The target is the bacterial flagellar secretion chaperone FliS.

Target sequence: MNRPNGYGQYKQVQINTASPGKLILLLYQGAIKSLKKSLDLMDRKDFGGKGDAIIKAQDILMELNMVLDHGAGEIAHSLQQIYLYAYKRLVVANLEMDRDAISEIVEILENLYEAWEEAVQKTEGIVPVPEPRVTSMSVTG

Starting antibody Fv, numbered sequentially along each chain: VH: QVQLVQSGAEVKKPGASVKVSCKAFGYTSAKDYSHWVRQAPGQGLEWVGWIKLDSGNTNYAQKFQGRVTMTRDTSISTAYMELSRLRSDDTAVYYCARQYNGRRFHFIWGQGTMVTVSS VL: DIQMTQSPSSVSASVGDRVTIACRASESVGALLNWYQQRPGKAPQLLIYAAILRASGVPSRFSGSGSGTDFTLTINSLQPEDFATYYCQQANSEPLTFGGGTKLEIK

Predicted starting complex, target first:
């Protein structure tokens, strides 16, 4: 989410597109879905498809990182570090066919999704709709 | 879910050895690490080392090199820590902690084993 | 070895208070930081992992923040069951190292 610091985190645009918080939730859902798909593809020995699904989740992590407002304070820096950890972990998981590493990242993203969902529910305010960079994304929640 | 059950409390004299066991119940992975952490009375937590369950490879904190030996018996899902040449400042609760499936954050802890070293 | 410095070593607080505990690493650990709660006579229990994520079943009044070298555990609206000792622990490199602990006592 690309939003100026000190603005109460988010505001909603009158045009009534999905709020920035809801767009972030959809990104999390897409990454989680793609990683779960990679586990299924690994079980079916579709290793090319497994790799594609992991790479897709990594692309979503990059999008999440790019929309962070690094001027919004400590939480943005913490999230950046978690996204970078997840990205690097998935490189190793892909190369080594490590189911447990993929599952670890799914669990981290599920926890972040729940925390973000709670924060979005508590926010009554209007959340700005950033210019989404979702044209490169094919996942829906 | 995995549960770790440790052997009972021990009272030892200085110079003796103690061997603490940690048996896992439930799902486990051979790729897990079994960590050992101790806590002297009224003090903080101190890492002793780990053993990797599939290979038997170990890594010990420098303070314990030469006095600690960690082993495992995968047939009964049990890890062991033996500490030799005990001295009174080894009096502590010794915990085993399982680093599950290569995960970096989620450790499962045993209940602890009190080891008392006194003359 | 990565040194973990925790402050304060103890704090007295009343039910309903907001408490903040700091943890500093001697070098960057990224997001590889855990917080534990330990009640007397019990094993440590995971409270926060990856710096900011609550472990399963942990109440929302607990929150973690920070990255790199500086980390904070915050308890909003302290409850009677929260009087315990809290430890940070880095999971970046061996040996795994812990902060010295913060004992939270009822005022």
């Amino acid at each position: 989410m690309n939003r100026p610091n000190g603005y109460g985190q988010y505001k909603q645009v009158q045009i009534n597109t999905a709020s920035p918080g809801k767009l972030i939730l959809l990104l999390y859902q897409g990454a989680i879905k793609s990683l779960k798909k990679s586990l299924d593809l690994m079980d079916r020995k579709d290793f090319g498809g497994k790799g594609d699904a992991i790479i897709k989740a990594q692309d979503i992590l990059m999008e999440l990182n790019m929309v962070l407002d690094h001027g919004a304070g400590e939480i943005a820096h913490s999230l950046q570090q978690i996204y970078l950890y997840a990205y690097k972990r998935l490189v190793v998981a892909n190369l080594e066919m490590d189911r447990d590493a993929i599952s670890e990242i799914v669990e981290i993203l599920e926890n972040l999704y729940e925390a973000w969902e709670e924060a979005v529910q508590k926010t009554e305010g209007i959340v700005p709709v950033p210019e989404p960079r979702v044209t490169s994304m094919s996942v829906t929640g | 879910q995995v549960q770790l059950v440790q052997s009972g409390a021990e009272v030892k004299k200085p110079g003796a050895s103690v061997k603490v066991s940690c048996k896992a119940f439930g799902y486990t992975s051979a790729k897990d690490y079994s960590h050992w952490v101790r806590q002297a009375p009224g003090q903080g937590l101190e890492w002793v080392g780990w053993i990797k369950l599939d290979s038997g490879n170990t890594n010990y904190a420098q303070k314990f090199q030469g006095r600690v030996t960690m082993t495992r018996d995968t047939s009964i899902s049990t890890a062991y820590m033996e500490l030799s040449r005990l001295r009174s400042d080894d009096t502590a609760v010794y915990y085993c902690a399982r680093q599950y499936n290569g995960r970096r954050f989620h450790f499962i802890w045993g209940q602890g084993t009190m080891v008392t070293v006194s003359s | 070895d990565i040194q973990m410095t925790q402050s304060p070593s103890s704090v007295s607080a009343s039910v309903g208070d907001r408490v903040t505990i700091a943890c500093r690493a001697s070098e960057s650990v990224g997001a590889l930081l855990n917080w534990y709660q330990q009640r007397p006579g019990k094993a440590p229990q995971l409270l926060i992992y990856a710096a900011i994520l609550r472990a399963s079943g942990v109440p929302s009044r607990f929150s973690g923040s920070g990255s790199g070298t500086d980390f904070t555990l915050t308890i909003n609206s302290l409850q009677p069951e929260d009087f315990a000792t809290y430890y940070c622990q880095q999971a970046n490199s061996e040996p795994l190292t812990f902060g010295g602990g913060t004992k939270l006592e009822i005022k």

None of these binders has been made or assayed, so all structures and effects on binding are predictions.

The first candidate carries light-chain I52Y, replacing a CDR-L2 isoleucine that rests against target S78, L79 and I82. It ranks far lower than the starting design, which remains the current lead. No reliable binding pose emerges, possibly because the tyrosine ring is too large for this patch of helix.

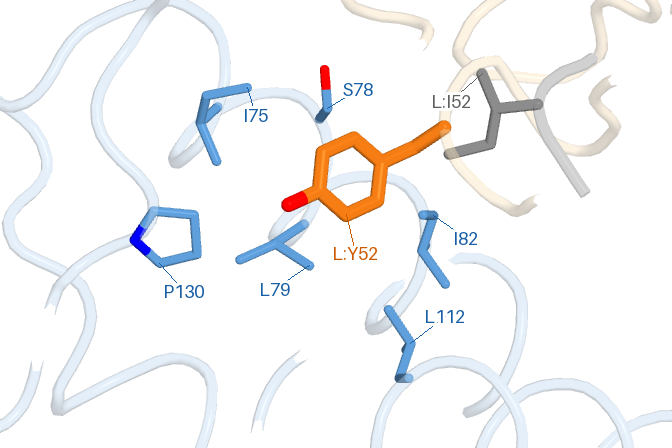
Light-chain I52Y near target S78, L79 and I82, with the old side chain in gray, the new one in orange and target residues in blue. Each close-up shows one of several predicted models, with close polar atoms joined by dashes; the description keeps to bonds found in a majority of the models.

Light-chain Y49K changes a framework tyrosine that hydrogen-bonds to target N111. The candidate ranks far lower, and its placement on FliS is uncertain. A flexible, charged lysine is probably a poor substitute for a ring that holds a hydroxyl in position.

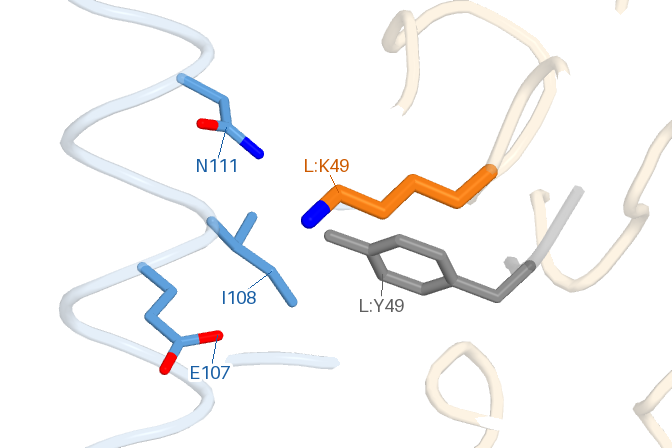
Light-chain Y49K with target E107, I108 and N111.

Heavy-chain R104S + light-chain G30L alters an arginine lying against target Y85 and a glycine that grazes target Q81. Together they rank far lower and give no dependable pose. Lost arginine packing or crowding by leucine could be responsible, but the two effects cannot be separated.

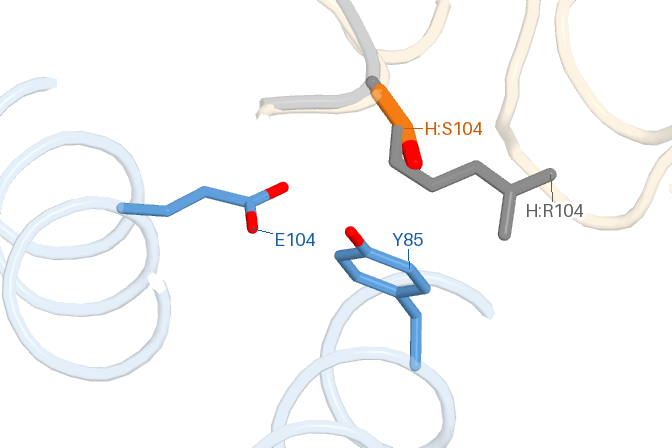
Heavy-chain R104S, overlaid on the earlier design's pose, with target Y85 and E104.

In CDR-L1, light-chain A31H enlarges an alanine that contacts target Q81. This candidate ranks far lower than the current lead. The complex cannot be modelled with confidence, and the imidazole ring may fit poorly so close to the target helix.

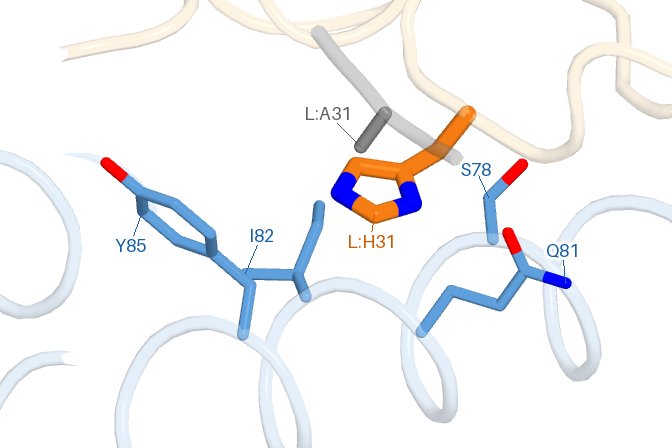
Light-chain A31H beside target S78, Q81, I82 and Y85.

Light-chain L53N replaces a CDR-L2 leucine nestled against target I108, N111 and L112. The result ranks far lower, with no trustworthy pose. Asparagine is close to leucine in size, so the likely cost is placing a polar amide against a largely hydrophobic surface.

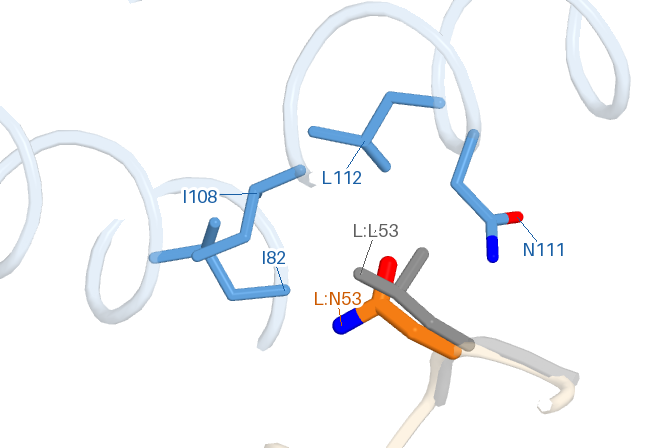
Light-chain L53N, overlaid on the earlier design's pose, with target I82, I108, N111 and L112.

Light-chain I52N returns to the isoleucine that touches target S78, L79 and I82. It ranks far lower, and the binding geometry is unresolved. Taken with the tyrosine result, this suggests that the site prefers a nonpolar side chain of moderate size.

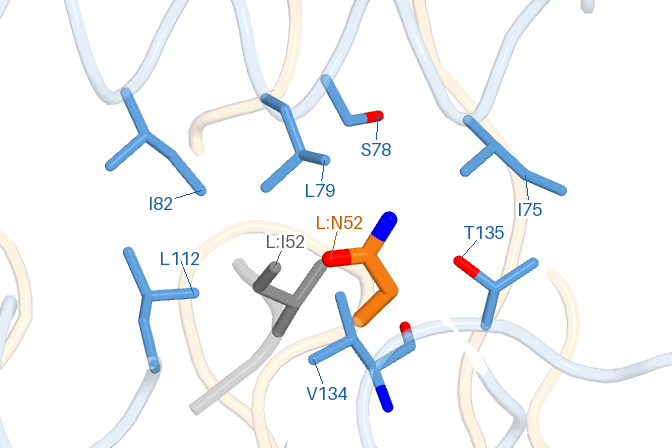
Light-chain I52N among target I75, S78, L79, I82 and L112.

Light-chain A31P puts proline in place of the alanine next to target Q81. The candidate ranks far higher and becomes the current lead. Proline contacts target Q81, I82 and Y85, and the pose shifts. Heavy-chain R104 and F105 both gain backbone hydrogen bonds to target E104, with F105 also packing against it, while R104 loses its packing with target Y85. Unlike histidine, the compact nonpolar ring probably fits the helix surface, and it may also stiffen CDR-L1.

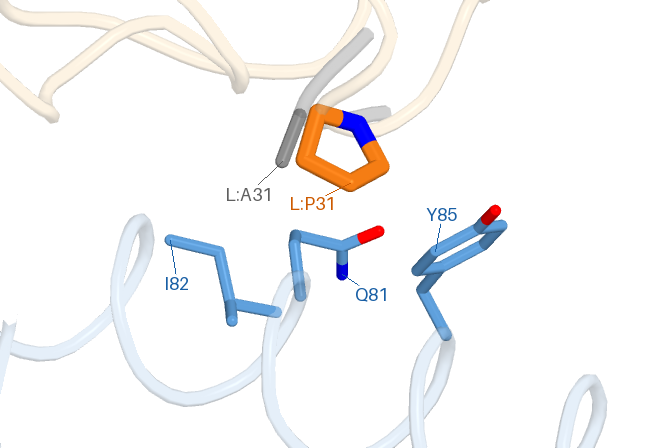
Light-chain A31P with target Q81, I82 and Y85.

Heavy-chain F105D + light-chain P31S replaces that proline along with a CDR-H3 phenylalanine that contacts target Y85, E104 and I108. The pair ranks far lower and cannot be placed reliably. Both substitutions remove nonpolar surface, and aspartate would bring a negative charge near target E104, so either could contribute.

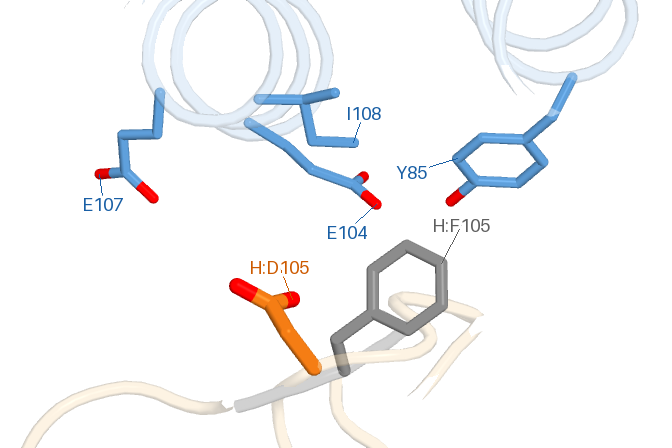
Heavy-chain F105D with target Y85, E104, E107 and I108.

Heavy-chain Y100K changes a CDR-H3 tyrosine that has no consistent contact with FliS. It ranks higher and is carried forward. The lysine only brushes target D100, while heavy-chain H106 gains a hydrogen bond to target E104. A positive charge plausibly suits this acidic stretch, although the benefit may also come indirectly through the loop.

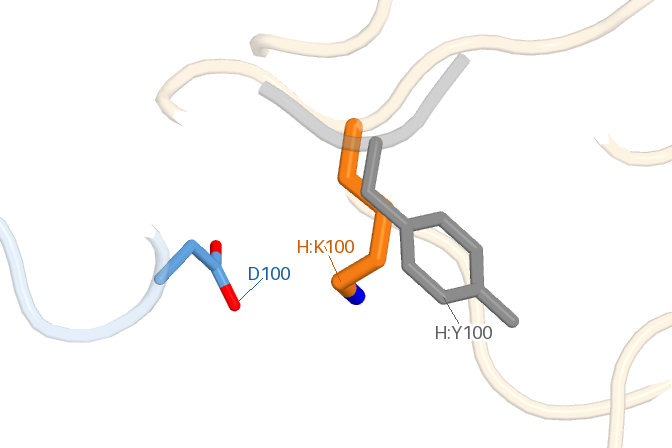
Heavy-chain Y100K and target D100.

Heavy-chain N101S + light-chain A91L alters an asparagine in marginal contact with target D98 and D100, and a CDR-L3 alanine that makes no stable target contact. Ranking higher, this candidate takes over as the current lead. Serine lightly touches target R89 and D98, and leucine likewise has no lasting contact. A close approach between the positive charges of heavy-chain R104 and target R89 disappears, as does a backbone hydrogen bond from light-chain G66 to target E74. Reduced repulsion may explain the gain, but neither substitution can be credited alone.

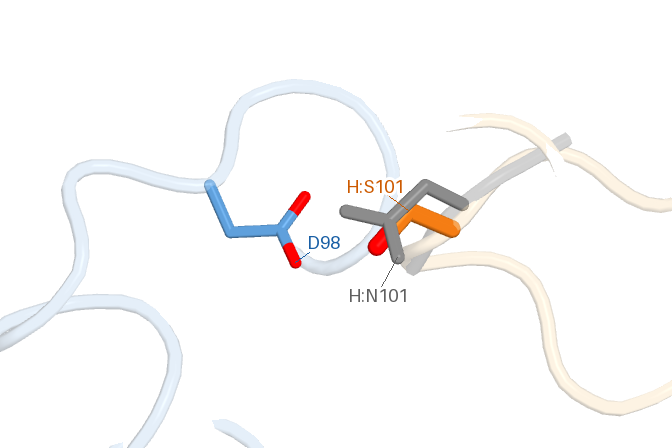
Heavy-chain N101S and target D98.

Light-chain E94Q neutralizes a CDR-L3 glutamate that has no persistent partner on the target. The ranking is essentially unchanged, and the substitution is not kept. Glutamine finds no partner either, which suggests that this charge matters little to the interface.

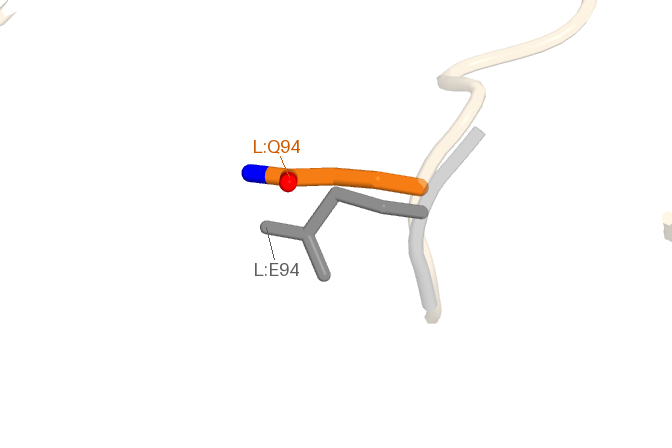
Light-chain E94Q, with no target residue near enough to be drawn.

Heavy-chain G102V adds a branched side chain to a CDR-H3 glycine whose backbone hydrogen-bonds to target R89. The candidate ranks far lower. The pose shifts and that bond is lost, leaving valine skimming target D100, S103, E104 and E107. Heavy-chain R103 loses its packing against target D100 and E104, and heavy-chain R104 loses its backbone bond to target E104. Valine's bulk probably prevents the loop from seating as before.

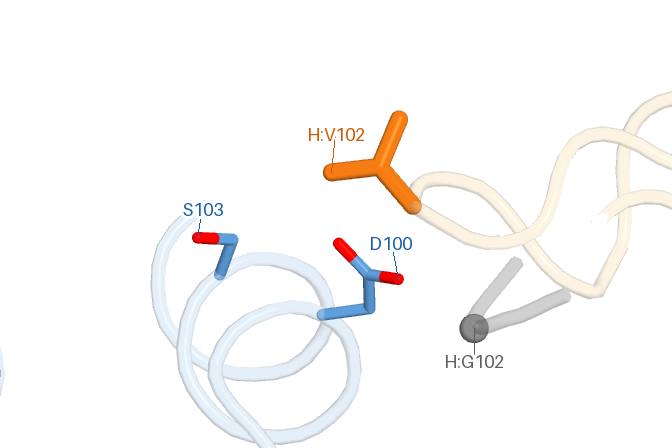
Heavy-chain G102V with target D100 and S103, the old binder overlaid on the new pose.

Heavy-chain G102A adds only a methyl group to the same glycine beside target R89. It ranks lower than the current lead. Alanine keeps the backbone bond and packs against target D100 and A101, and light-chain G66 regains its bond to target E74, but heavy-chain R103 loses its packing with target D100. Even a small side chain appears to disturb this loop, despite adding contacts of its own.

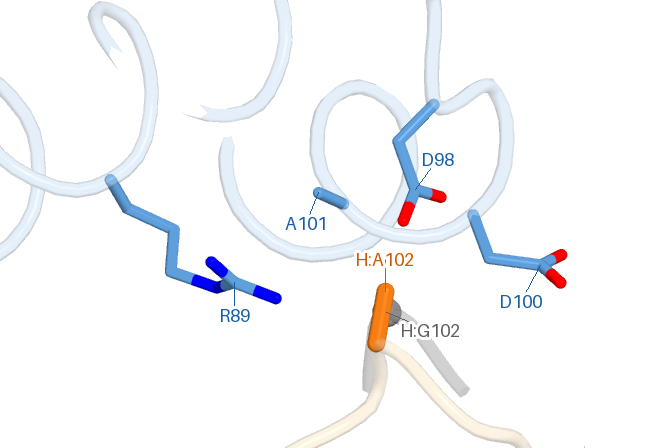
Heavy-chain G102A with target R89, D98, D100 and A101.

Heavy-chain R103K exchanges an arginine that lies along target D100 and E104 and forms a salt bridge with target E107. The two designs rank about equally, so arginine stays. Lysine reproduces both the packing and the salt bridge, implying that a long, positive side chain is sufficient here.

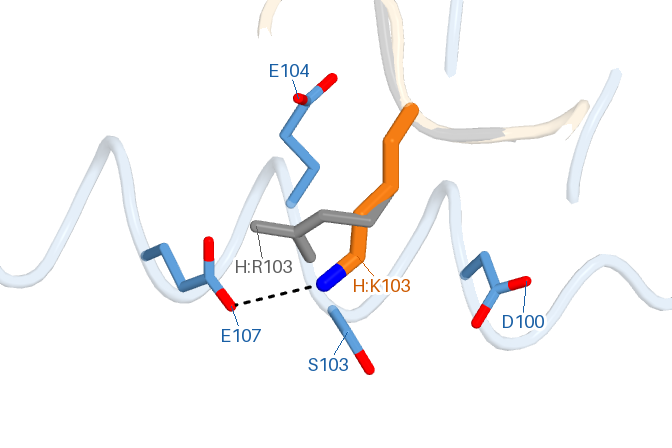
Heavy-chain R103K with target D100, S103, E104 and E107.

Light-chain L53G removes the side chain that meets target I108, N111 and L112. This candidate ranks far lower. Glycine scarcely reaches target N111, and light-chain Y49 loses its hydrogen bond to that residue. New packing of light-chain Y49 against target I108, and of light-chain I52 against target L112, does not compensate. As with asparagine, the likely cause is the loss of leucine's hydrophobic fit.

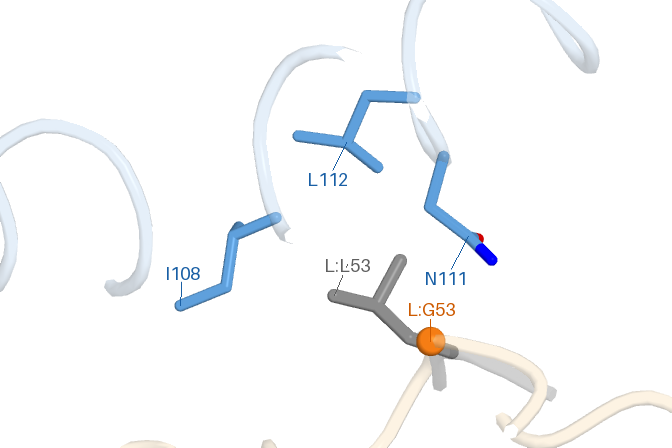
Light-chain L53G with target I108, N111 and L112.

Heavy-chain R104Y replaces an arginine that, in the current lead, again rests on target Y85 while its backbone bonds to target E104. The substitution ranks far lower. In a shifted pose, tyrosine retains the backbone bond but not the contact with target Y85, and light-chain G66 gains a backbone bond to target E74. Arginine's flexible, cationic side chain may suit the target's aromatic ring better than a rigid phenol does.

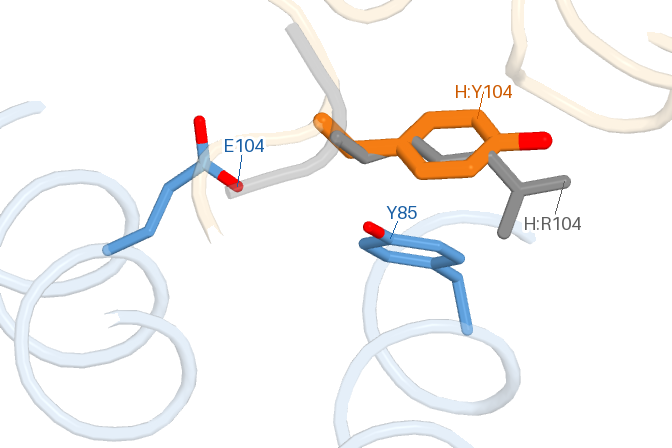
Heavy-chain R104Y with target Y85 and E104.

The best design overall carries heavy-chain Y100K + N101S and light-chain A31P + A91L. It ranks far higher than the starting design, and its interface is predicted with confidence.

Final sequence: VH: QVQLVQSGAEVKKPGASVKVSCKAFGYTSAKDYSHWVRQAPGQGLEWVGWIKLDSGNTNYAQKFQGRVTMTRDTSISTAYMELSRLRSDDTAVYYCARQKSGRRFHFIWGQGTMVTVSS VL: DIQMTQSPSSVSASVGDRVTIACRASESVGPLLNWYQQRPGKAPQLLIYAAILRASGVPSRFSGSGSGTDFTLTINSLQPEDFATYYCQQLNSEPLTFGGGTKLEIK

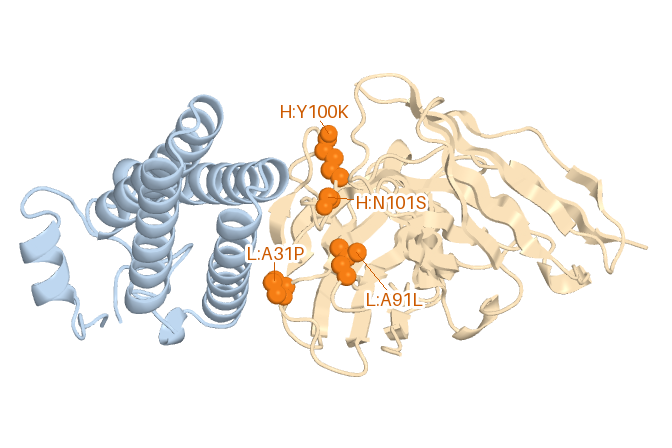
The final complex, with FliS in pale blue, the binder in pale orange and side chains that differ from the start as orange spheres.

The predictions favor a binder whose light chain lays compact nonpolar side chains against the FliS helices. Light-chain P31 meets target Q81 and I82, light-chain I52 meets target S78 and I82, and light-chain L53 covers target I108, N111 and L112. Beside them, tyrosine at light-chain position 49 supplies a hydrogen bond to target N111.

In CDR-H3, the predictions favor positive charge facing the target's acidic D100, E104 and E107, with lysine at heavy-chain position 100 and either arginine or lysine at 103. Glycine is preferred at heavy-chain position 102, where the backbone bonds to target R89. Heavy-chain R104 and F105 both pack against target Y85 and make backbone bonds to target E104, although the phenylalanine is never varied alone.

For predicted binding, the light-chain changes to avoid are aromatic rings at positions 31 and 52, asparagine at 52 or 53, glycine at 53 and lysine at 49. In the heavy chain, they are added bulk at position 102 and tyrosine at 104.